Biochemist: The site on this FCD domain protein mixes charged side chains with exposed greasy ones, including a tryptophan. How does a binder cover the greasy parts while satisfying the charges beside them?

The target is MIELSAHPKPNPDIAKPMVREDLEVATAIMTYAIRKNLAGFHFSGIRIPAIIQAWVPGNDLPDVESFATEVAIFQEHLHERIVALAHNQRMVREIWSLNAKTRRFRECELRKPEAARDVLDKMAALVNALFNRNEELCSTILFQCTERHFGLLVEIASAETPTKGPRTRSHVVPRHGAHIKRR

The starting minibinder is MLEELRKELGGDPKKVKRILEEFKEEFSFFLKDYGFESIEDIDDEELAEIALMSSLGREILEEFKKE

Here is the predicted structure of the unmutated complex.
Amino acid sequence: MIELSAHPKPNPDIAKPMVREDLEVATAIMTYAIRKNLAGFHFSGIRIPAIIQAWVPGNDLPDVESFATEVAIFQEHLHERIVALAHNQRMVREIWSLNAKTRRFRECELRKPEAARDVLDKMAALVNALFNRNEELCSTILFQCTERHFGLLVEIASAETPTKGPRTRSHVVPRHGAHIKRR
Amino acid sequence: MLEELRKELGGDPKKVKRILEEFKEEFSFFLKDYGFESIEDIDDEELAEIALMSSLGREILEEFKKE
């Protein structure tokens, strides 16, 4: 039996409910924006990663480190441009916050080959659906992305259990020249 | 947000002023798409938030950090 009432906020060991909720909110906002004004969507100022431009399901997956950060950043550009379709400053500010809150999870997801393949499949399909102004396909793809994250969140949360952390002391002297960091 | 931007730019107030001015000019191009009515109503703290939080702002910020 878990007692939730006394905790002001989840710790990292149980962060999965918050990330899932954040991704669901992002999906709802993007779906609304697409329904409102998909015809206005454009890629101006967004660089589509080469791996996404060339991606076809079944392709060999390159080293995840070669694209993980780039794709995670592209996701944020895409989220922002989609939400901008709503012409609503509150929604844009919310998507900025959600992009920041989910960045670490999305990078971790992209560094797991099975998850990365699925992300690339979905991102390539979404880019094509946006080009084709296929509103229902865009919404379906966004919903599918949200549904798959639950299992991965459990796995990532288990692997990323915090240890004693220099980050609790943050700004610890840089470990350049290792002998400086004696502990 | 303005303090966070200052830290990312190495504490250099001239860099902070430059990036806010440059971003304000470039962001004005996207104003209506993002739901802002007027660039003149966006103060430095809010502009710093946009620079740190938006995808456009992060790209510009990273270029400035290479200086």

Structural biologist: It lays Tyr34, Phe36, Ile50, Met53 and Ser54 against target Trp96, and pairs Glu46 and Glu49 with target Arg93. All structures and binding outcomes here are computed estimates, not measurements.

Biochemist: What do Tyr34Phe, Phe36Asn and Met53Asp do to the binder?

Structural biologist: They are predicted to impair binding severely, leaving no reliable pose. All three positions touched target Trp96, and polar replacements at 36 and 53 probably cover its ring poorly.

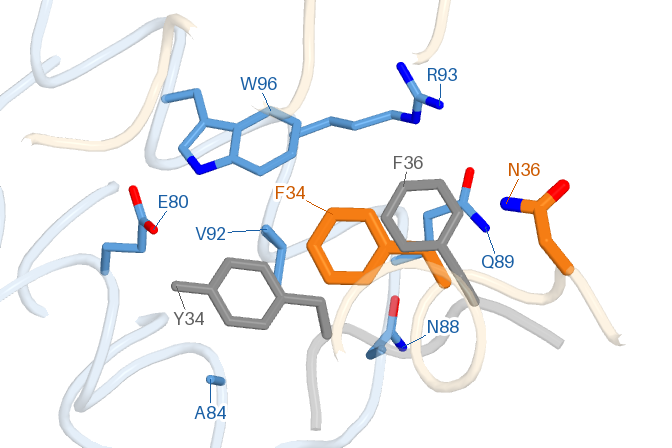
Tyr34Phe and Phe36Asn overlaid on the earlier pose near target Glu80, Gln89 and Trp96, with old side chains gray, new ones orange and target residues blue. Here and below, any dashes link polar atoms that lie close in one sampled model; the text counts only contacts that most of the models share.

Biochemist: And Ser54Ile alone?

Structural biologist: It too is predicted to impair binding greatly, and the placement becomes uncertain. This loop serine rests against target Trp96, where a branched side chain may not fit.

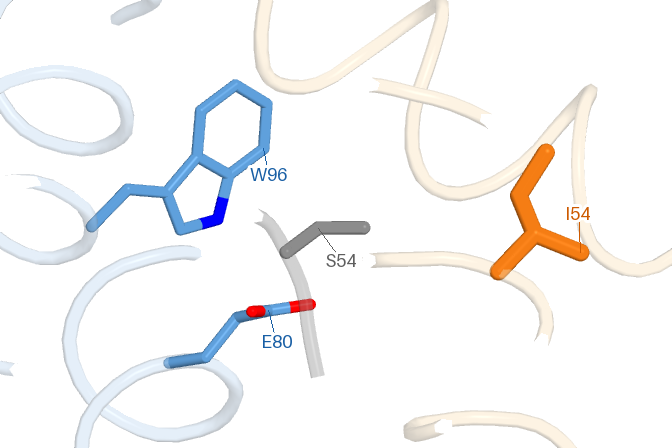
Ser54Ile overlaid on the earlier pose, with target Glu80 and Trp96.

Biochemist: What about Gly35Glu, in the loop after helix 2?

Structural biologist: The change is predicted to impair binding, with no dependable pose. Glycine only grazed target His87 and Gln89, so its backbone flexibility may be what counts.

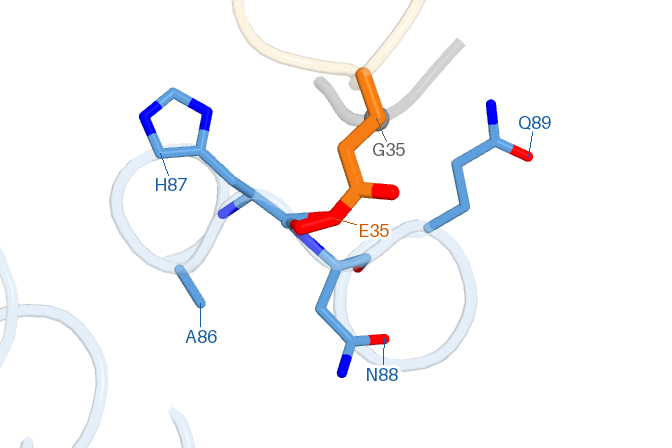
Gly35Glu beside target His87, Asn88 and Gln89.

Biochemist: Tyr34Ala, Phe36Met and Ser55Asn together?

Structural biologist: They are predicted to impair binding sharply, and the docking is unresolved. Two rings leave target Trp96, along with the serine that hydrogen-bonded to the backbone of target Glu76 and His77. Any of these losses could contribute.

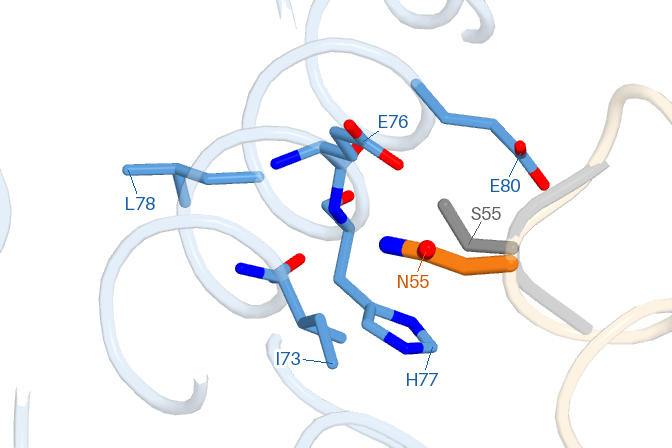
Ser55Asn overlaid on the earlier pose near target Glu76, His77 and Glu80.

Biochemist: How do Met53Ile, Ser54Ile and Ser55Leu fare?

Structural biologist: This variant is predicted to impair binding heavily, again without a trustworthy pose. These residues lined target Trp96 and His77. Ser54Ile was very costly alone, so the other changes cannot be judged.

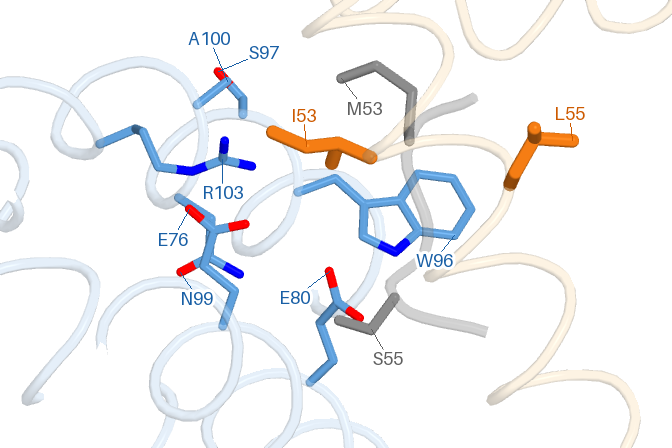
Met53Ile and Ser55Leu near target Glu76, Glu80 and Trp96.

Biochemist: And Tyr34Arg, Ile50Met and Glu59Lys?

Structural biologist: They are predicted to impair binding markedly, and no arrangement is convincing. Arginine brings charge to the greasy patch at target Val92 and Trp96, methionine reshapes another Trp96 contact, and lysine replaces an acid that hydrogen-bonded to target His77.

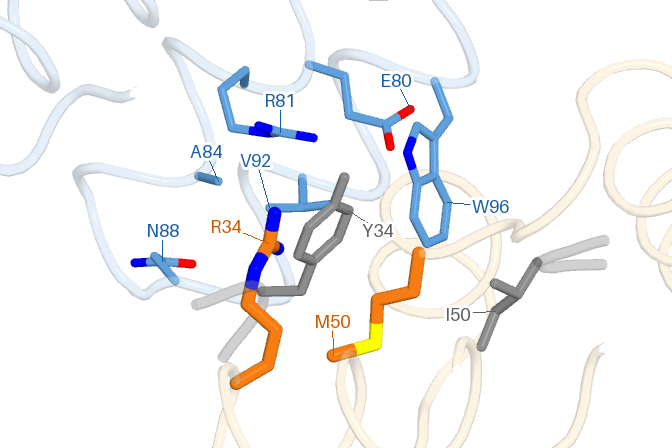
Tyr34Arg and Ile50Met overlaid on the earlier pose near target Glu80, Val92 and Trp96.

Biochemist: What does Ser55Ala do, at the start of helix 4?

Structural biologist: It is predicted to improve binding, and becomes the baseline. The hydroxyl's hydrogen bonds disappear, but alanine nestles against target Glu76 and His77 and keeps the backbone hydrogen bond to target Glu80. A methyl may fit this spot while costing less to pull out of water.

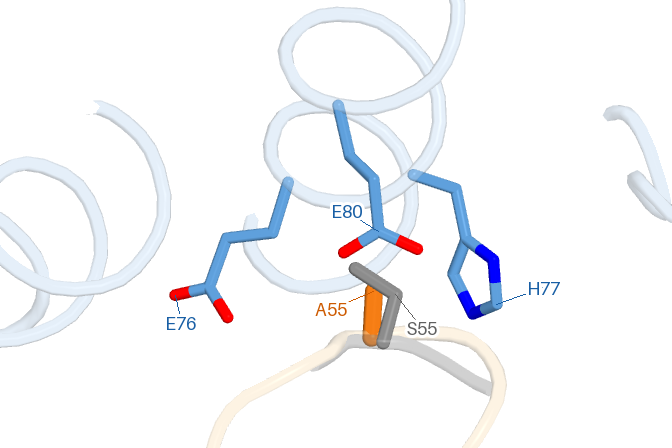
Ser55Ala with target Glu76, His77 and Glu80.

Biochemist: From there, Phe30Val, Ala55Ser and Leu56Ala?

Structural biologist: The combination is predicted to impair binding substantially. Valine loses the phenylalanine's contact with target Arg81, and position 56 loses its backbone hydrogen bond to target Glu80. The restored serine bonds to Glu80 but gives up the packing against target Glu76.

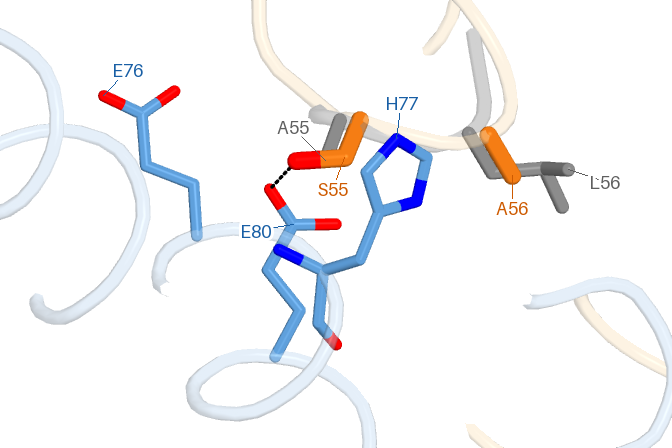
Ala55Ser and Leu56Ala beside target Glu76, His77 and Glu80.

Biochemist: What about Tyr34Phe by itself?

Structural biologist: It is predicted to leave binding about the same, so the baseline stays. The hydrogen bond to target Glu80 goes, and the ring trades target Trp96 for Val92 while still touching Glu80 and Ala84. The hydroxyl seems dispensable.

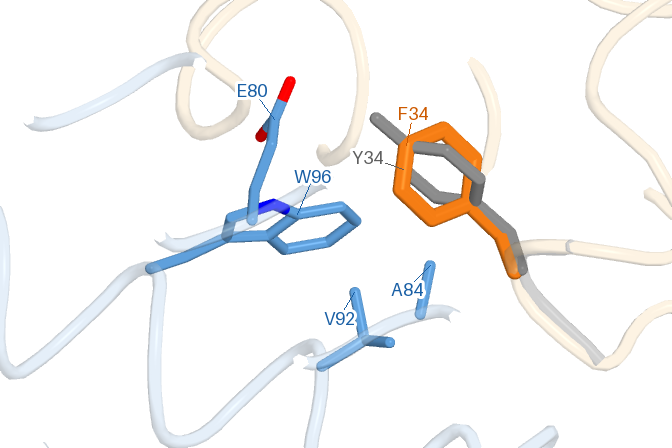
Tyr34Phe among target Glu80, Ala84, Val92 and Trp96.

Biochemist: Asp33Val, Ile50Glu and Ser54Gln?

Structural biologist: These are predicted to impair binding drastically, with no credible pose. Valine cannot make the aspartate's side-chain hydrogen bonds, such as a link to target His42. Beside target Trp96, position 50 gains a charge and position 54 grows, and either could be unwelcome.

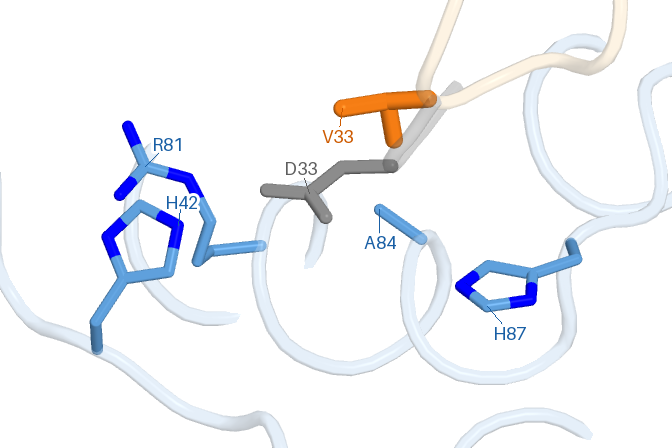
Asp33Val overlaid on the earlier pose near target His42, Arg81 and His87.

Biochemist: And Glu8Leu, Lys32Glu and Glu59Asp?

Structural biologist: Together they are predicted to improve binding, and all three join the baseline. Position 8 makes no lasting target contact, 32 still only brushes target His87, and Asp59 keeps the hydrogen bond to target His77. Binder Arg58 gains a salt bridge to target Glu76, though it also nears the like-charged target Arg103, while binder Glu49 loses packing against Arg93 and Trp96. The new bridge may help, but no single change can be credited.

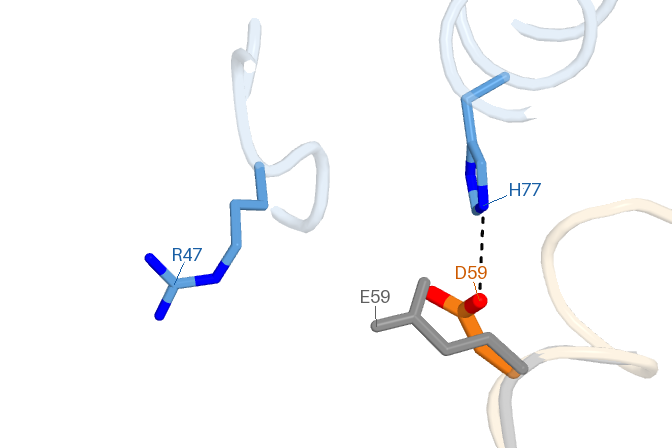
Glu59Asp with target Arg47 and His77.

Biochemist: How about Ile50Trp, Ala55Thr and Leu56Tyr?

Structural biologist: This set is predicted to impair binding strongly. Trp50 still meets target Trp96 and Thr55 adds a hydrogen bond to target Glu76, but the binder shifts. Tyr56 leans on target His77, and both it and Tyr34 lose contacts with target Glu80. The added bulk may displace the binder.

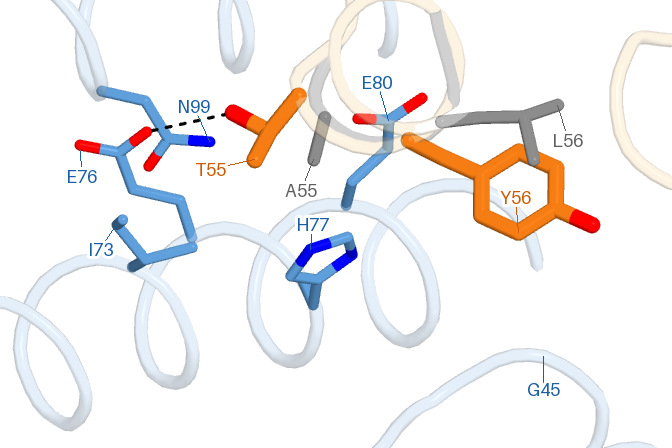
Ala55Thr and Leu56Tyr near target Glu76, His77 and Glu80.

Biochemist: What happens with Ile19Ala, Tyr34Phe and Asp44Glu?

Structural biologist: They are predicted to improve binding, and form the new baseline. Phe34 gives up the hydrogen bond to target Glu80 but touches Glu80, Val92, Trp96 and now Ala84. Positions 19 and 44 stay clear of the target. Since Tyr34Phe alone was neutral earlier, the contacts don't fully explain the gain.

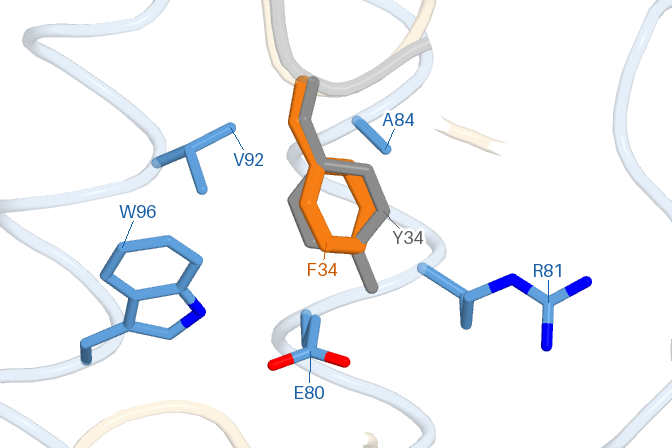
Tyr34Phe with target Glu80, Ala84, Val92 and Trp96.

Biochemist: And Gly35Met?

Structural biologist: It is predicted to impair binding. Glycine's backbone hydrogen bond to target Gln89 disappears, and methionine merely skims His87, Asn88 and Gln89. As with glutamate, a side chain may disturb the loop's shape.

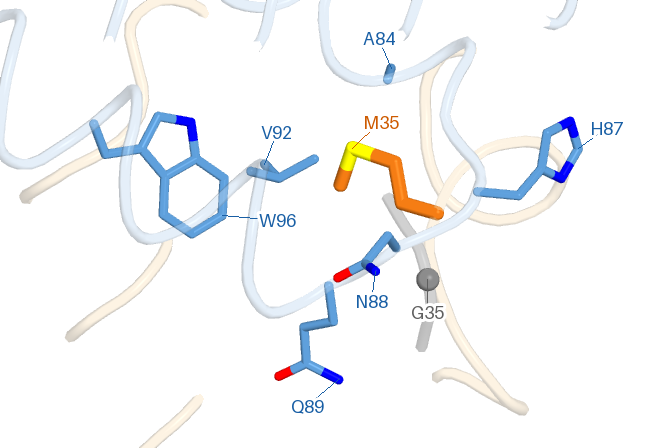
Gly35Met beside target His87, Asn88 and Gln89.

Biochemist: Glu32Tyr, Asp33Trp and Ala55Asn?

Structural biologist: They are predicted to impair binding considerably. Tyr32 hardly reaches target His87, while Trp33 makes a backbone hydrogen bond to it and Asn55 bonds to target Glu76. The binder moves and gains further hydrogen bonds, but loses the packing of Phe30 against target Arg81 and Asp59 against target His77. The new bonds apparently don't compensate.

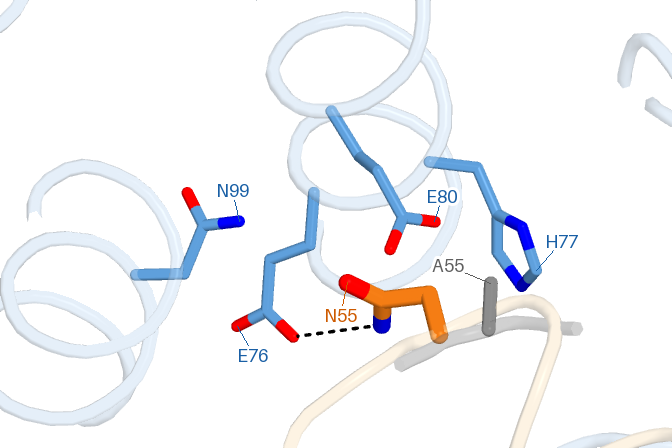
Ala55Asn near target Glu76, His77 and Glu80, with the old binder overlaid on the new pose.

Biochemist: What about Phe34Trp, Phe36Leu and Glu49Asp?

Structural biologist: The variant is predicted to impair binding severely. Trp34 gains a backbone hydrogen bond to target Gln89 but loses Ala84, and Leu36 no longer reaches target Trp96. Asp49 keeps the salt bridge to target Arg93, so the altered rings are the likelier cause.

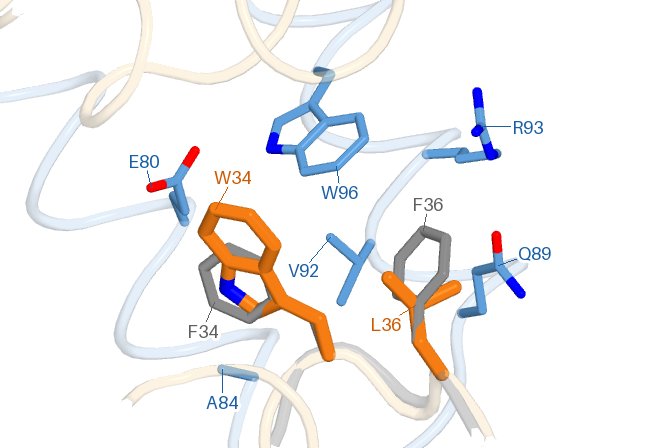
Phe34Trp and Phe36Leu near target Ala84, Gln89 and Trp96.

Biochemist: Which design comes out best overall?

Structural biologist: The one carrying Glu8Leu, Ile19Ala, Lys32Glu, Tyr34Phe, Asp44Glu, Ser55Ala and Glu59Asp. It is predicted to bind far better than the start, with a confidently modelled interface.

Its sequence is MLEELRKLLGGDPKKVKRALEEFKEEFSFFLEDFGFESIEDIDEEELAEIALMSALGRDILEEFKKE

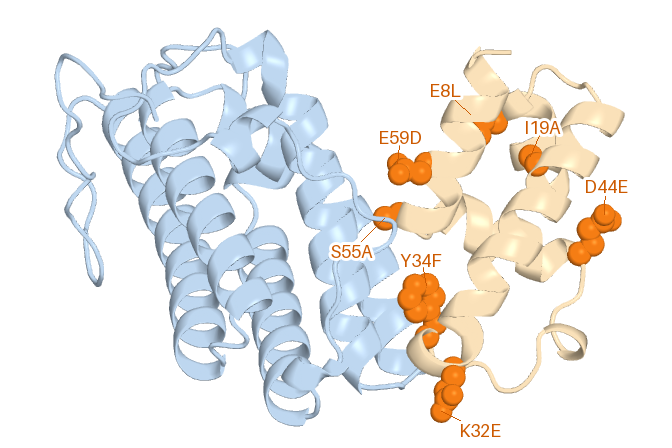
The final complex, with the target pale blue, the binder pale orange and side chains that differ from the start as orange spheres.

Biochemist: So what does this target want from a binder?

Structural biologist: The predictions favor covering target Trp96 with Phe34, Phe36, Ile50, Met53 and a small Ser54, and laying Phe30 against target Arg81. They favor glycine at 35, and alanine at 55, whose backbone joins that of Leu56 in bonding to target Glu80. Around the edges, Glu46 and Glu49 pair with target Arg93, Arg58 with target Glu76, and Asp59 with target His77.

They argue against a side chain at 35 or extra bulk at 54. Less certainly, since those changes came in groups, they disfavor charges replacing the greasy residues around Trp96 and larger residues at 55. Extra hydrogen bonds are not expected to make up for lost packing.